# Side-chain swaps in a minibinder for an ASCH domain-containing protein

The target is an ASCH domain-containing protein from Lachnospiraceae.

Target sequence: MIRPILFNTDMVKSILDGRKTVTRRCVKAKSKNACGFYVTFRKSDNAFMGVYDYDENEMQYDNQQTQPAYPGDILWARETWRVGAWDIQNQMIVFDYKDGTCGELTYIHDRELLERLVNQSREDAQKAGCKYNGADFIWKKGKSPCRWHPSIHMSKEAARIWLKVTDVRVERLQDISGMDVLKEGVNSHVHPEADYFDMNQREMFQSLWNSTIDKKQIDTYGWEANPWVWVIEFERCERPESEV

Starting binder sequence: SIKDEGPWTSFQLNGKTVEVPFTEEDTEDNPEAAFSRAIVISGGISSSVDSLSESEKKVVRLIIKLALKRFN

Here is the predicted structure of the unmutated complex.
Amino acid sequence: MIRPILFNTDMVKSILDGRKTVTRRCVKAKSKNACGFYVTFRKSDNAFMGVYDYDENEMQYDNQQTQPAYPGDILWARETWRVGAWDIQNQMIVFDYKDGTCGELTYIHDRELLERLVNQSREDAQKAGCKYNGADFIWKKGKSPCRWHPSIHMSKEAARIWLKVTDVRVERLQDISGMDVLKEGVNSHVHPEADYFDMNQREMFQSLWNSTIDKKQIDTYGWEANPWVWVIEFERCERPESEV
Amino acid sequence: SIKDEGPWTSFQLNGKTVEVPFTEEDTEDNPEAAFSRAIVISGGISSSVDSLSESEKKVVRLIIKLALKRFN
């Protein structure tokens, strides 16, 4: 199955550098009426069995959560983006990405989306006072005046990062090792063979994790709460042929 | 660790962590033995189910029954 996944710009850079091969996402109660969830493991091998929502008023509530991804799924990364250029006649847009990369001309199948993006971008160029050459606004490559769009609004056509899911598991957040922190894309200032490597890496990851958690939710999902997390392992892959 | 001793479940309850180890003798129609084995962790301090309110104990018993049903 093909699924979207959100990454901030630092995580995108880590993936592009080949450093990030795993991501952690909080386990949360999913059912609207759920009071919470519980996690279950098998005796023989400590294997993960499932995450289940519960409602304290139901005696036989069976609400096993679906996983955010399954091995073999293809993920496309949603990242912060902007319109960098366009060619309306050929229905193409160049997307810029927040890491500083400028994309190539990309065909936009949705004509209405193309027109909305171009019209909005012309408004941005006019407000920025961009030079007009008699036909359209112009600017230097990489200096687009167009607004940055949040990752949640990124369409699949603009995706440049495709990931094949290799493993999915559930862990307590604080069980992360120093080597796993490297796989999260966090560089080490300490050699992996040093006695305090795991401690140093876990401290760096604690700081990163807490920075991504809403202040109102830190008591529930912050590092000190040691929440349950989905651990999703992946590797980069090419855009699927169905998405060319 | 508790994870190595057999089937078990874990959940958050009012800022506390509850961990329940099960044995092969536990059944979904008799949750009291598993209930008495539950460990309640708050602020890094472990305690028994006696530290829970009556409404919290009801939730723990519910989850035990649900989890035991899944082990069958």

All structures and binding effects here are computed, and only experiments could confirm them.

## W8Y and T9I

Which way do W8Y and T9I together shift predicted affinity? Upward. The starting binder has no reliable placement, but now its first strand settles against the target. Y8 pairs backbone to backbone with target F41, packs against F41 and K43, and hydrogen-bonds to N46, while I9 rests on target Y38 and T40. Tyrosine offers a ring and a hydroxyl, and isoleucine is hydrophobic and suits strands, so either could help. This design becomes the baseline.

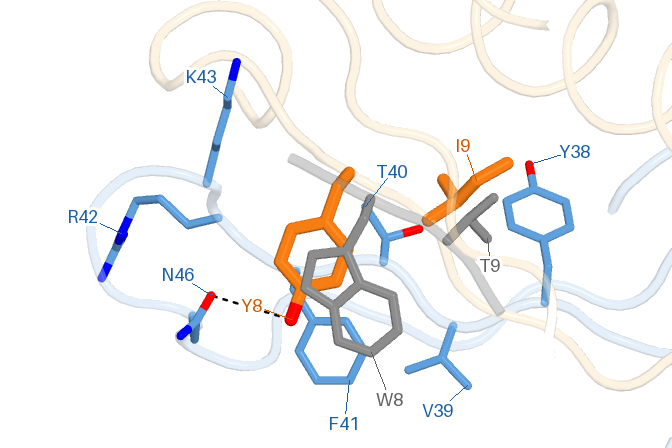
W8Y and T9I, with old side chains gray and new ones orange, beside target Y38, T40, F41, K43 and N46 in blue. Dashes in these pictures mark polar contacts in a single prediction; the text follows the consensus of the predictions, so the two can differ.

## I9L and V59I

Do I9L and V59I make a better binder? No, a worse one is predicted. L9 still meets target Y38 but loses T40, while binder position 59 lies against target Y54 either way. Isoleucine's branch near the backbone may fit position 9 better, though the swaps are not tested separately. The baseline stays.

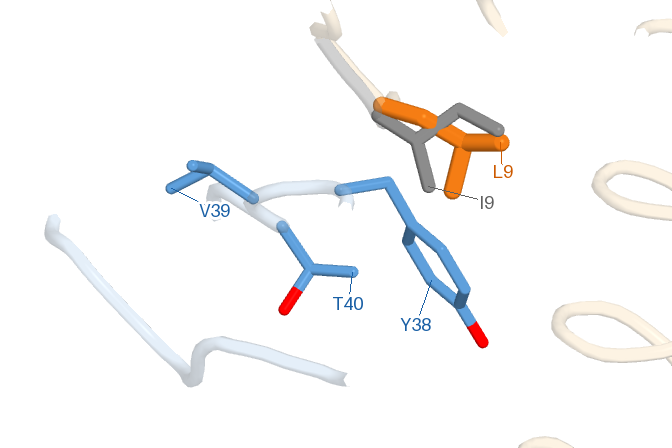
I9L beside target Y38, V39 and T40.

## I9R and P21Y

With I9R and P21Y, would you expect a stronger or weaker binder? Far weaker, by prediction, with no dependable placement. In the baseline, I9 sits on target Y38 and T40, and P21 only grazes target K43. A long, charged arginine plausibly spoils the packing, but the tyrosine may share the blame. Neither is kept.

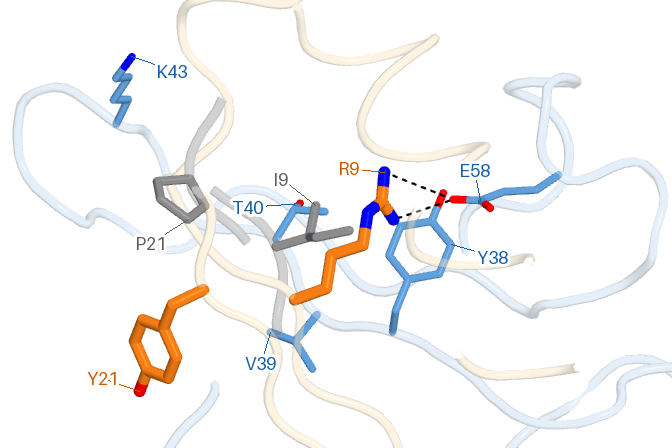
I9R and P21Y with target Y38, T40, K43 and E58.

## Q12Y

Does Q12Y enhance affinity over the baseline? No, predicted affinity is diminished. Q12 only brushes target R172, A225 and W228, whereas Y12 leans on R172 and hydrogen-bonds to it and to the N226 backbone. These added contacts do not explain the decline, and the swap is dropped.

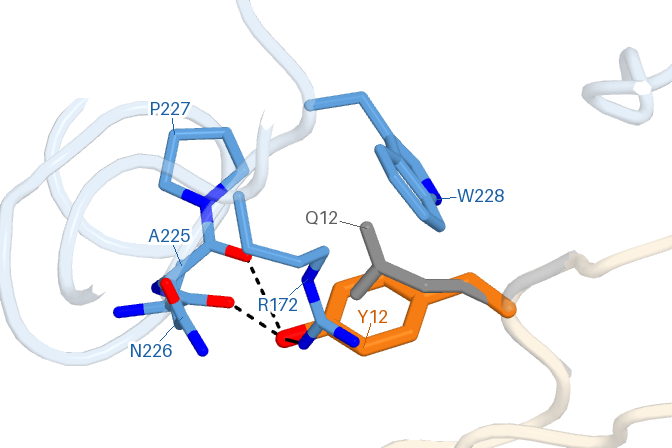
Q12Y among target R172, A225, N226 and W228.

## E5Y

Is E5Y predicted to strengthen or weaken binding? To weaken it. E5, in a binder loop, lies against target R42 and hydrogen-bonds to S44, while tyrosine finds no lasting partner. An acidic side chain probably suits this polar, positively charged target loop better. E5 stays.

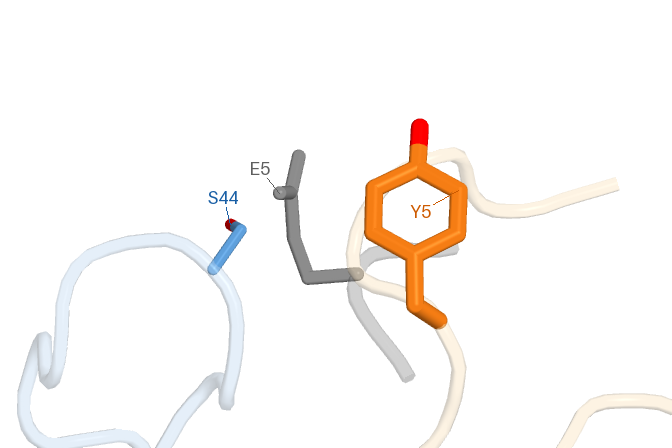
E5Y near target S44, with the old binder laid onto the new pose.

## A67I

Where does A67I belong: stronger binder, weaker binder or no change? Much weaker, as modelled, with no convincing bound arrangement. A67, on the binder's second helix, sits against target Y38, where there may be room only for a small side chain. Alanine is retained.

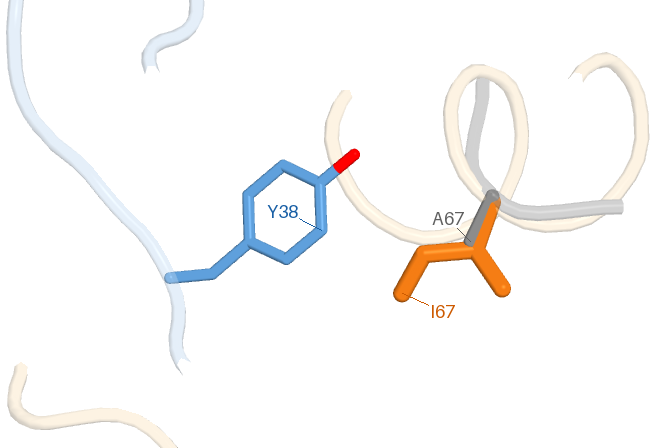
A67I beside target Y38.

## Q12L and L66K

In which direction do Q12L and L66K move affinity? Sharply upward, the prediction says. L12 packs against target W228, which glutamine only skimmed. L66 hardly reached the target, but K66 forms salt bridges with target D55 and D62, hydrogen-bonds to the backbone of N57 and Q60, and lies against Y54 and D62. Elsewhere, binder K65 gains a salt bridge to target E58, and binder V59 leaves target Y54.

Both swaps make chemical sense, with leucine on an aromatic ring and lysine in an acidic loop, so neither takes sole credit. Both enter the baseline.

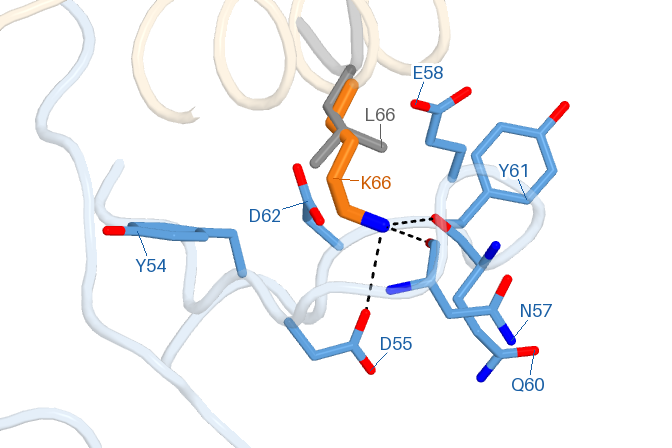
L66K among target Y54, D55, N57, Q60 and D62.

## E5M

Does E5M improve the binder? No, it is predicted to be worse. In this baseline E5 only grazes target K43, and methionine instead packs against target M49. Losing a negative charge near the target's basic loop may outweigh that contact, though the contacts alone do not settle it. The swap is discarded.

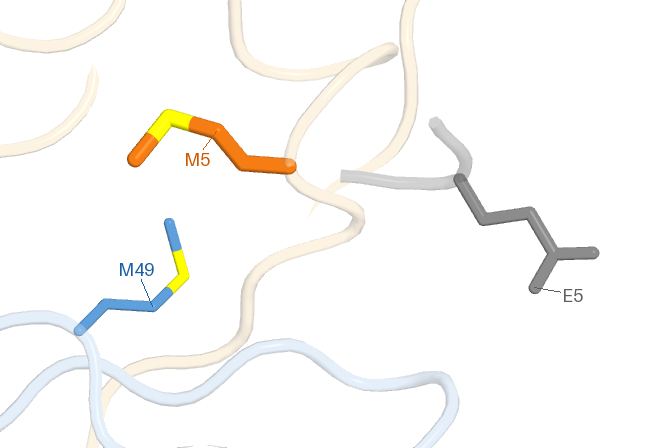
E5M near target M49, with the old binder laid onto the new pose.

## G6K

Would you call the G6K design stronger or weaker? Stronger, as computed. Lysine, like glycine, scarcely meets target K43, so direct contact does not explain the gain. Farther away, binder K65 adds packing against target E58, and binder K66 trades packing on target Y54 for N57. Replacing a flexible glycine might steady the binder's loop. K6 joins the baseline.

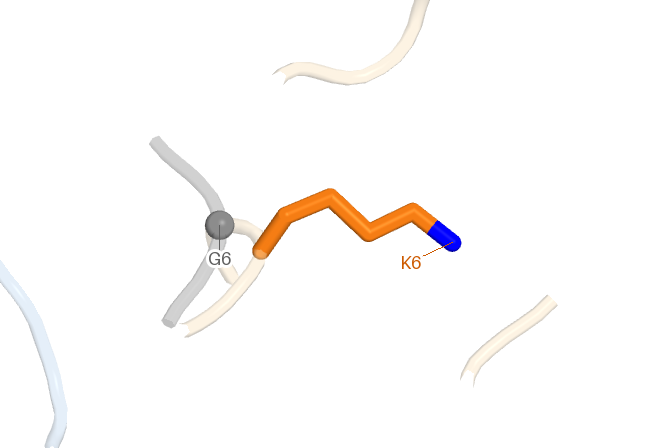
G6K, with no target residue close enough to draw.

## E5D and I63R

Do E5D and I63R enhance affinity over the baseline? No, predicted affinity falls steeply, and no reliable placement remains. In the current baseline, E5 lies along target R42, K43 and S44, hydrogen-bonding to the backbone of the last two, and I63 rests on target Y38 and Y54. Aspartate may be too short for those bonds, and arginine may fit poorly against the two rings. Neither is kept.

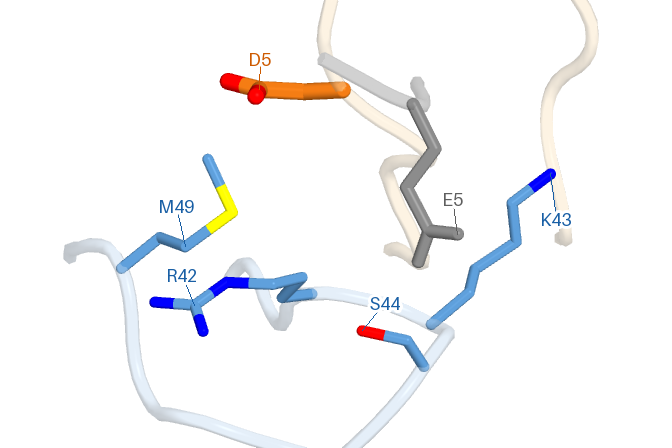
E5D with target R42, K43, S44 and M49, the variant laid onto the earlier design's pose.

## Y8L and F11K

Are Y8L and F11K predicted to strengthen or weaken binding? To weaken it greatly. The binder shifts: L8 pairs with the backbone of target V39 instead of F41 and packs against F41 and W228, without tyrosine's bond to N46. K11 gives up phenylalanine's contact with target Y38, and binder K65 loses its salt bridge to target E58. One or both aromatic side chains may keep the strand aligned, and the baseline retains them.

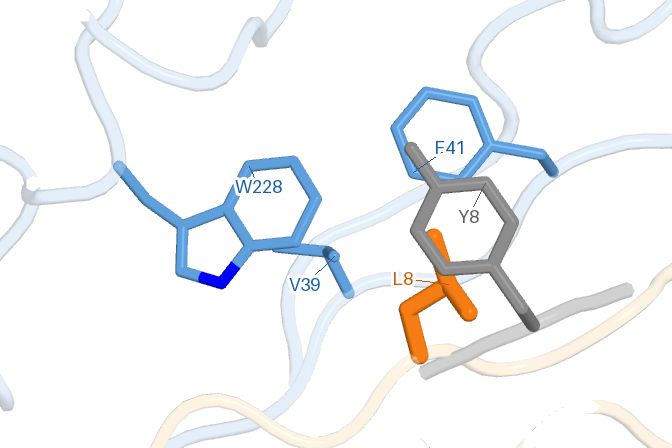
Y8L with target V39, F41 and W228, the old binder laid onto the new pose.

## E5Y and R70K

How would you sort E5Y with R70K: stronger, weaker or unchanged? Far weaker, by prediction. Y5 leaves the target's R42–S44 loop for T40, F41 and M49. R70 lay against target Y52 and bonded to the D62 backbone, whereas K70 turns to target Y38. Binder Y8 also loses target R42 and N46. E5Y alone hurt an earlier baseline, so the share due to R70K is unclear. Both are dropped.

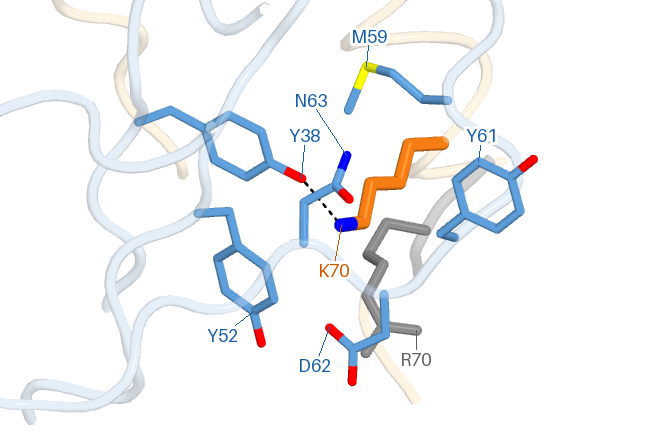
R70K among target Y38, Y52 and D62.

## S10Y and A67K

Which way do S10Y and A67K push affinity? Steeply downward in the prediction, leaving no trustworthy placement. In the baseline, S10 pairs with the backbone of target V39 and touches W228, while A67 meets target Y38. Larger side chains could crowd either site, which would agree with the A67I result. The baseline stands.

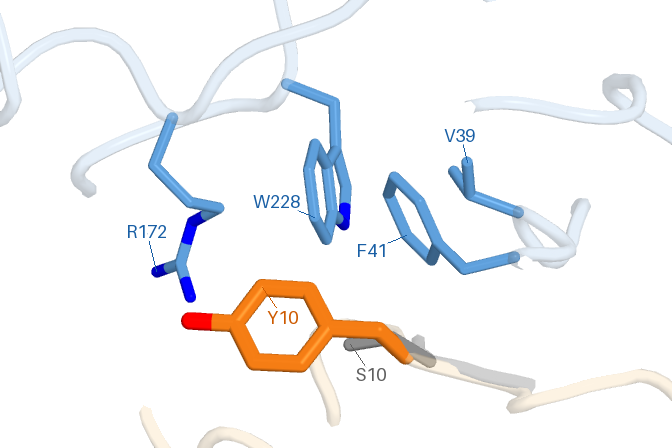
S10Y with target V39, F41, R172 and W228, the variant laid onto the earlier design's pose.

## L62K

Does L62K make a better binder? No, a far worse one is predicted. Binder L62 packs against target E56 and E58. Lysine keeps E56 and bonds to its backbone, but loses E58 and forms no salt bridge. Binder K66 also loses its hold on target N57 and Q60. Another positive charge seems to disturb the existing network, even beside acidic residues, and leucine stays.

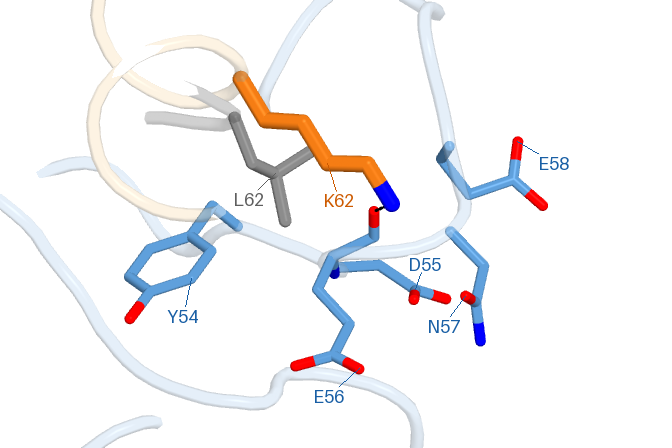
L62K beside target Y54, D55, E56, N57 and E58.

## P7Q and S10W

Would P7Q with S10W give a stronger or weaker binder? Much weaker, as modelled, and differently docked. Position 7 moves from target M49 to T40. W10 pairs with the backbone of target F37 rather than V39 and packs against F37, T220, Y221 and W228. As with S10Y, a large ring may not fit the original strand pairing, though neither swap is tested alone. The baseline is unchanged.

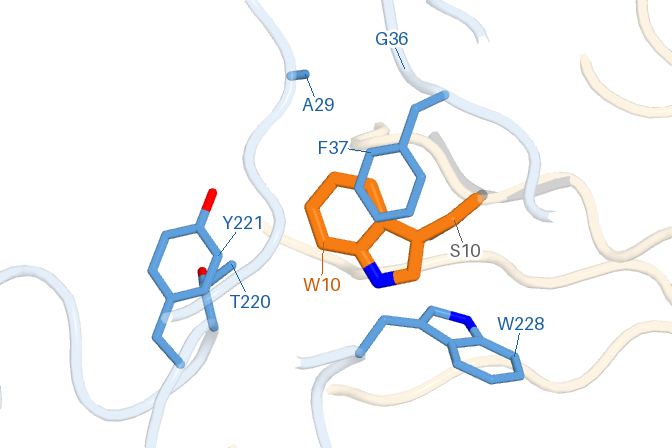
S10W with target F37, T220, Y221 and W228, the old binder laid onto the new pose.

## E5A and F11S

Does the design with E5A and F11S show enhanced affinity? No, predicted affinity is greatly diminished, and its placement becomes uncertain. Alanine cannot make glutamate's side-chain hydrogen bonds at target K43 and S44, and serine lacks the ring that F11 sets against target Y38. Either loss could matter, and neither swap is kept.

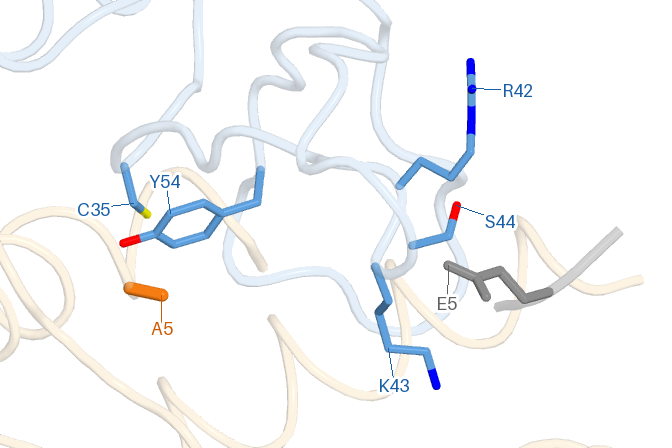
E5A with target R42, K43 and S44, the variant laid onto the earlier design's pose.

## F22V

Is F22V predicted to strengthen or weaken binding? To weaken it greatly. The backbone of F22 hydrogen-bonds to target K43, while V22 makes no stable contact. Binder Y8, L12 and K65 also lose packing against target R42, W228 and E58, respectively. Such scattered losses suggest that the ring supports the binder's own shape. F22 stays.

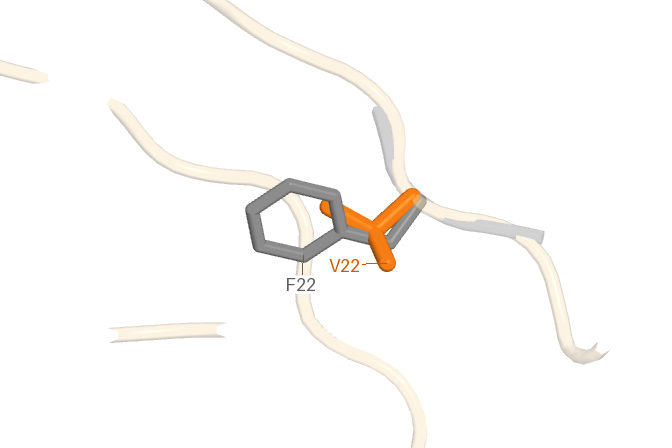
F22V, with the old binder laid onto the new pose and no target residue close enough to draw.

## What this target wants from a binder

The best design carries G6K, W8Y, T9I, Q12L and L66K. It is predicted to bind far better than the start, with a confidently modelled interface.

Final binder sequence: SIKDEKPYISFLLNGKTVEVPFTEEDTEDNPEAAFSRAIVISGGISSSVDSLSESEKKVVRLIIKKALKRFN

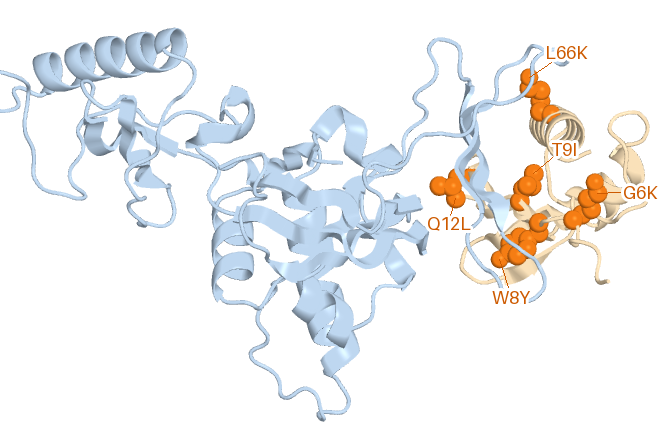
The final complex, with the target pale blue, the binder pale orange and side chains that differ from the start as orange spheres.

The predictions favor a binder strand that pairs with target F41 and V39 through positions 8 and 10. They prefer tyrosine at 8, isoleucine at 9, a small serine at 10, phenylalanine at 11 and leucine at 12, although most of this evidence comes from paired swaps. In the binder's loops, they favor glutamate at 5 for the target's R42–S44 loop, lysine over glycine at 6, and phenylalanine at 22.

On the binder's second helix, the favored pattern sets hydrophobic I63 and small A67 against target Y38, and R70 and F71 against target Y52. Binder K65 and K66 supply salt bridges to the target's acidic loop, with uncharged L62 alongside.

The predictions argue against bulk at binder positions 10 and 67, positive charge at the hydrophobic positions 9, 11, 62 and 63, and new contacts that come at the cost of the strand's alignment.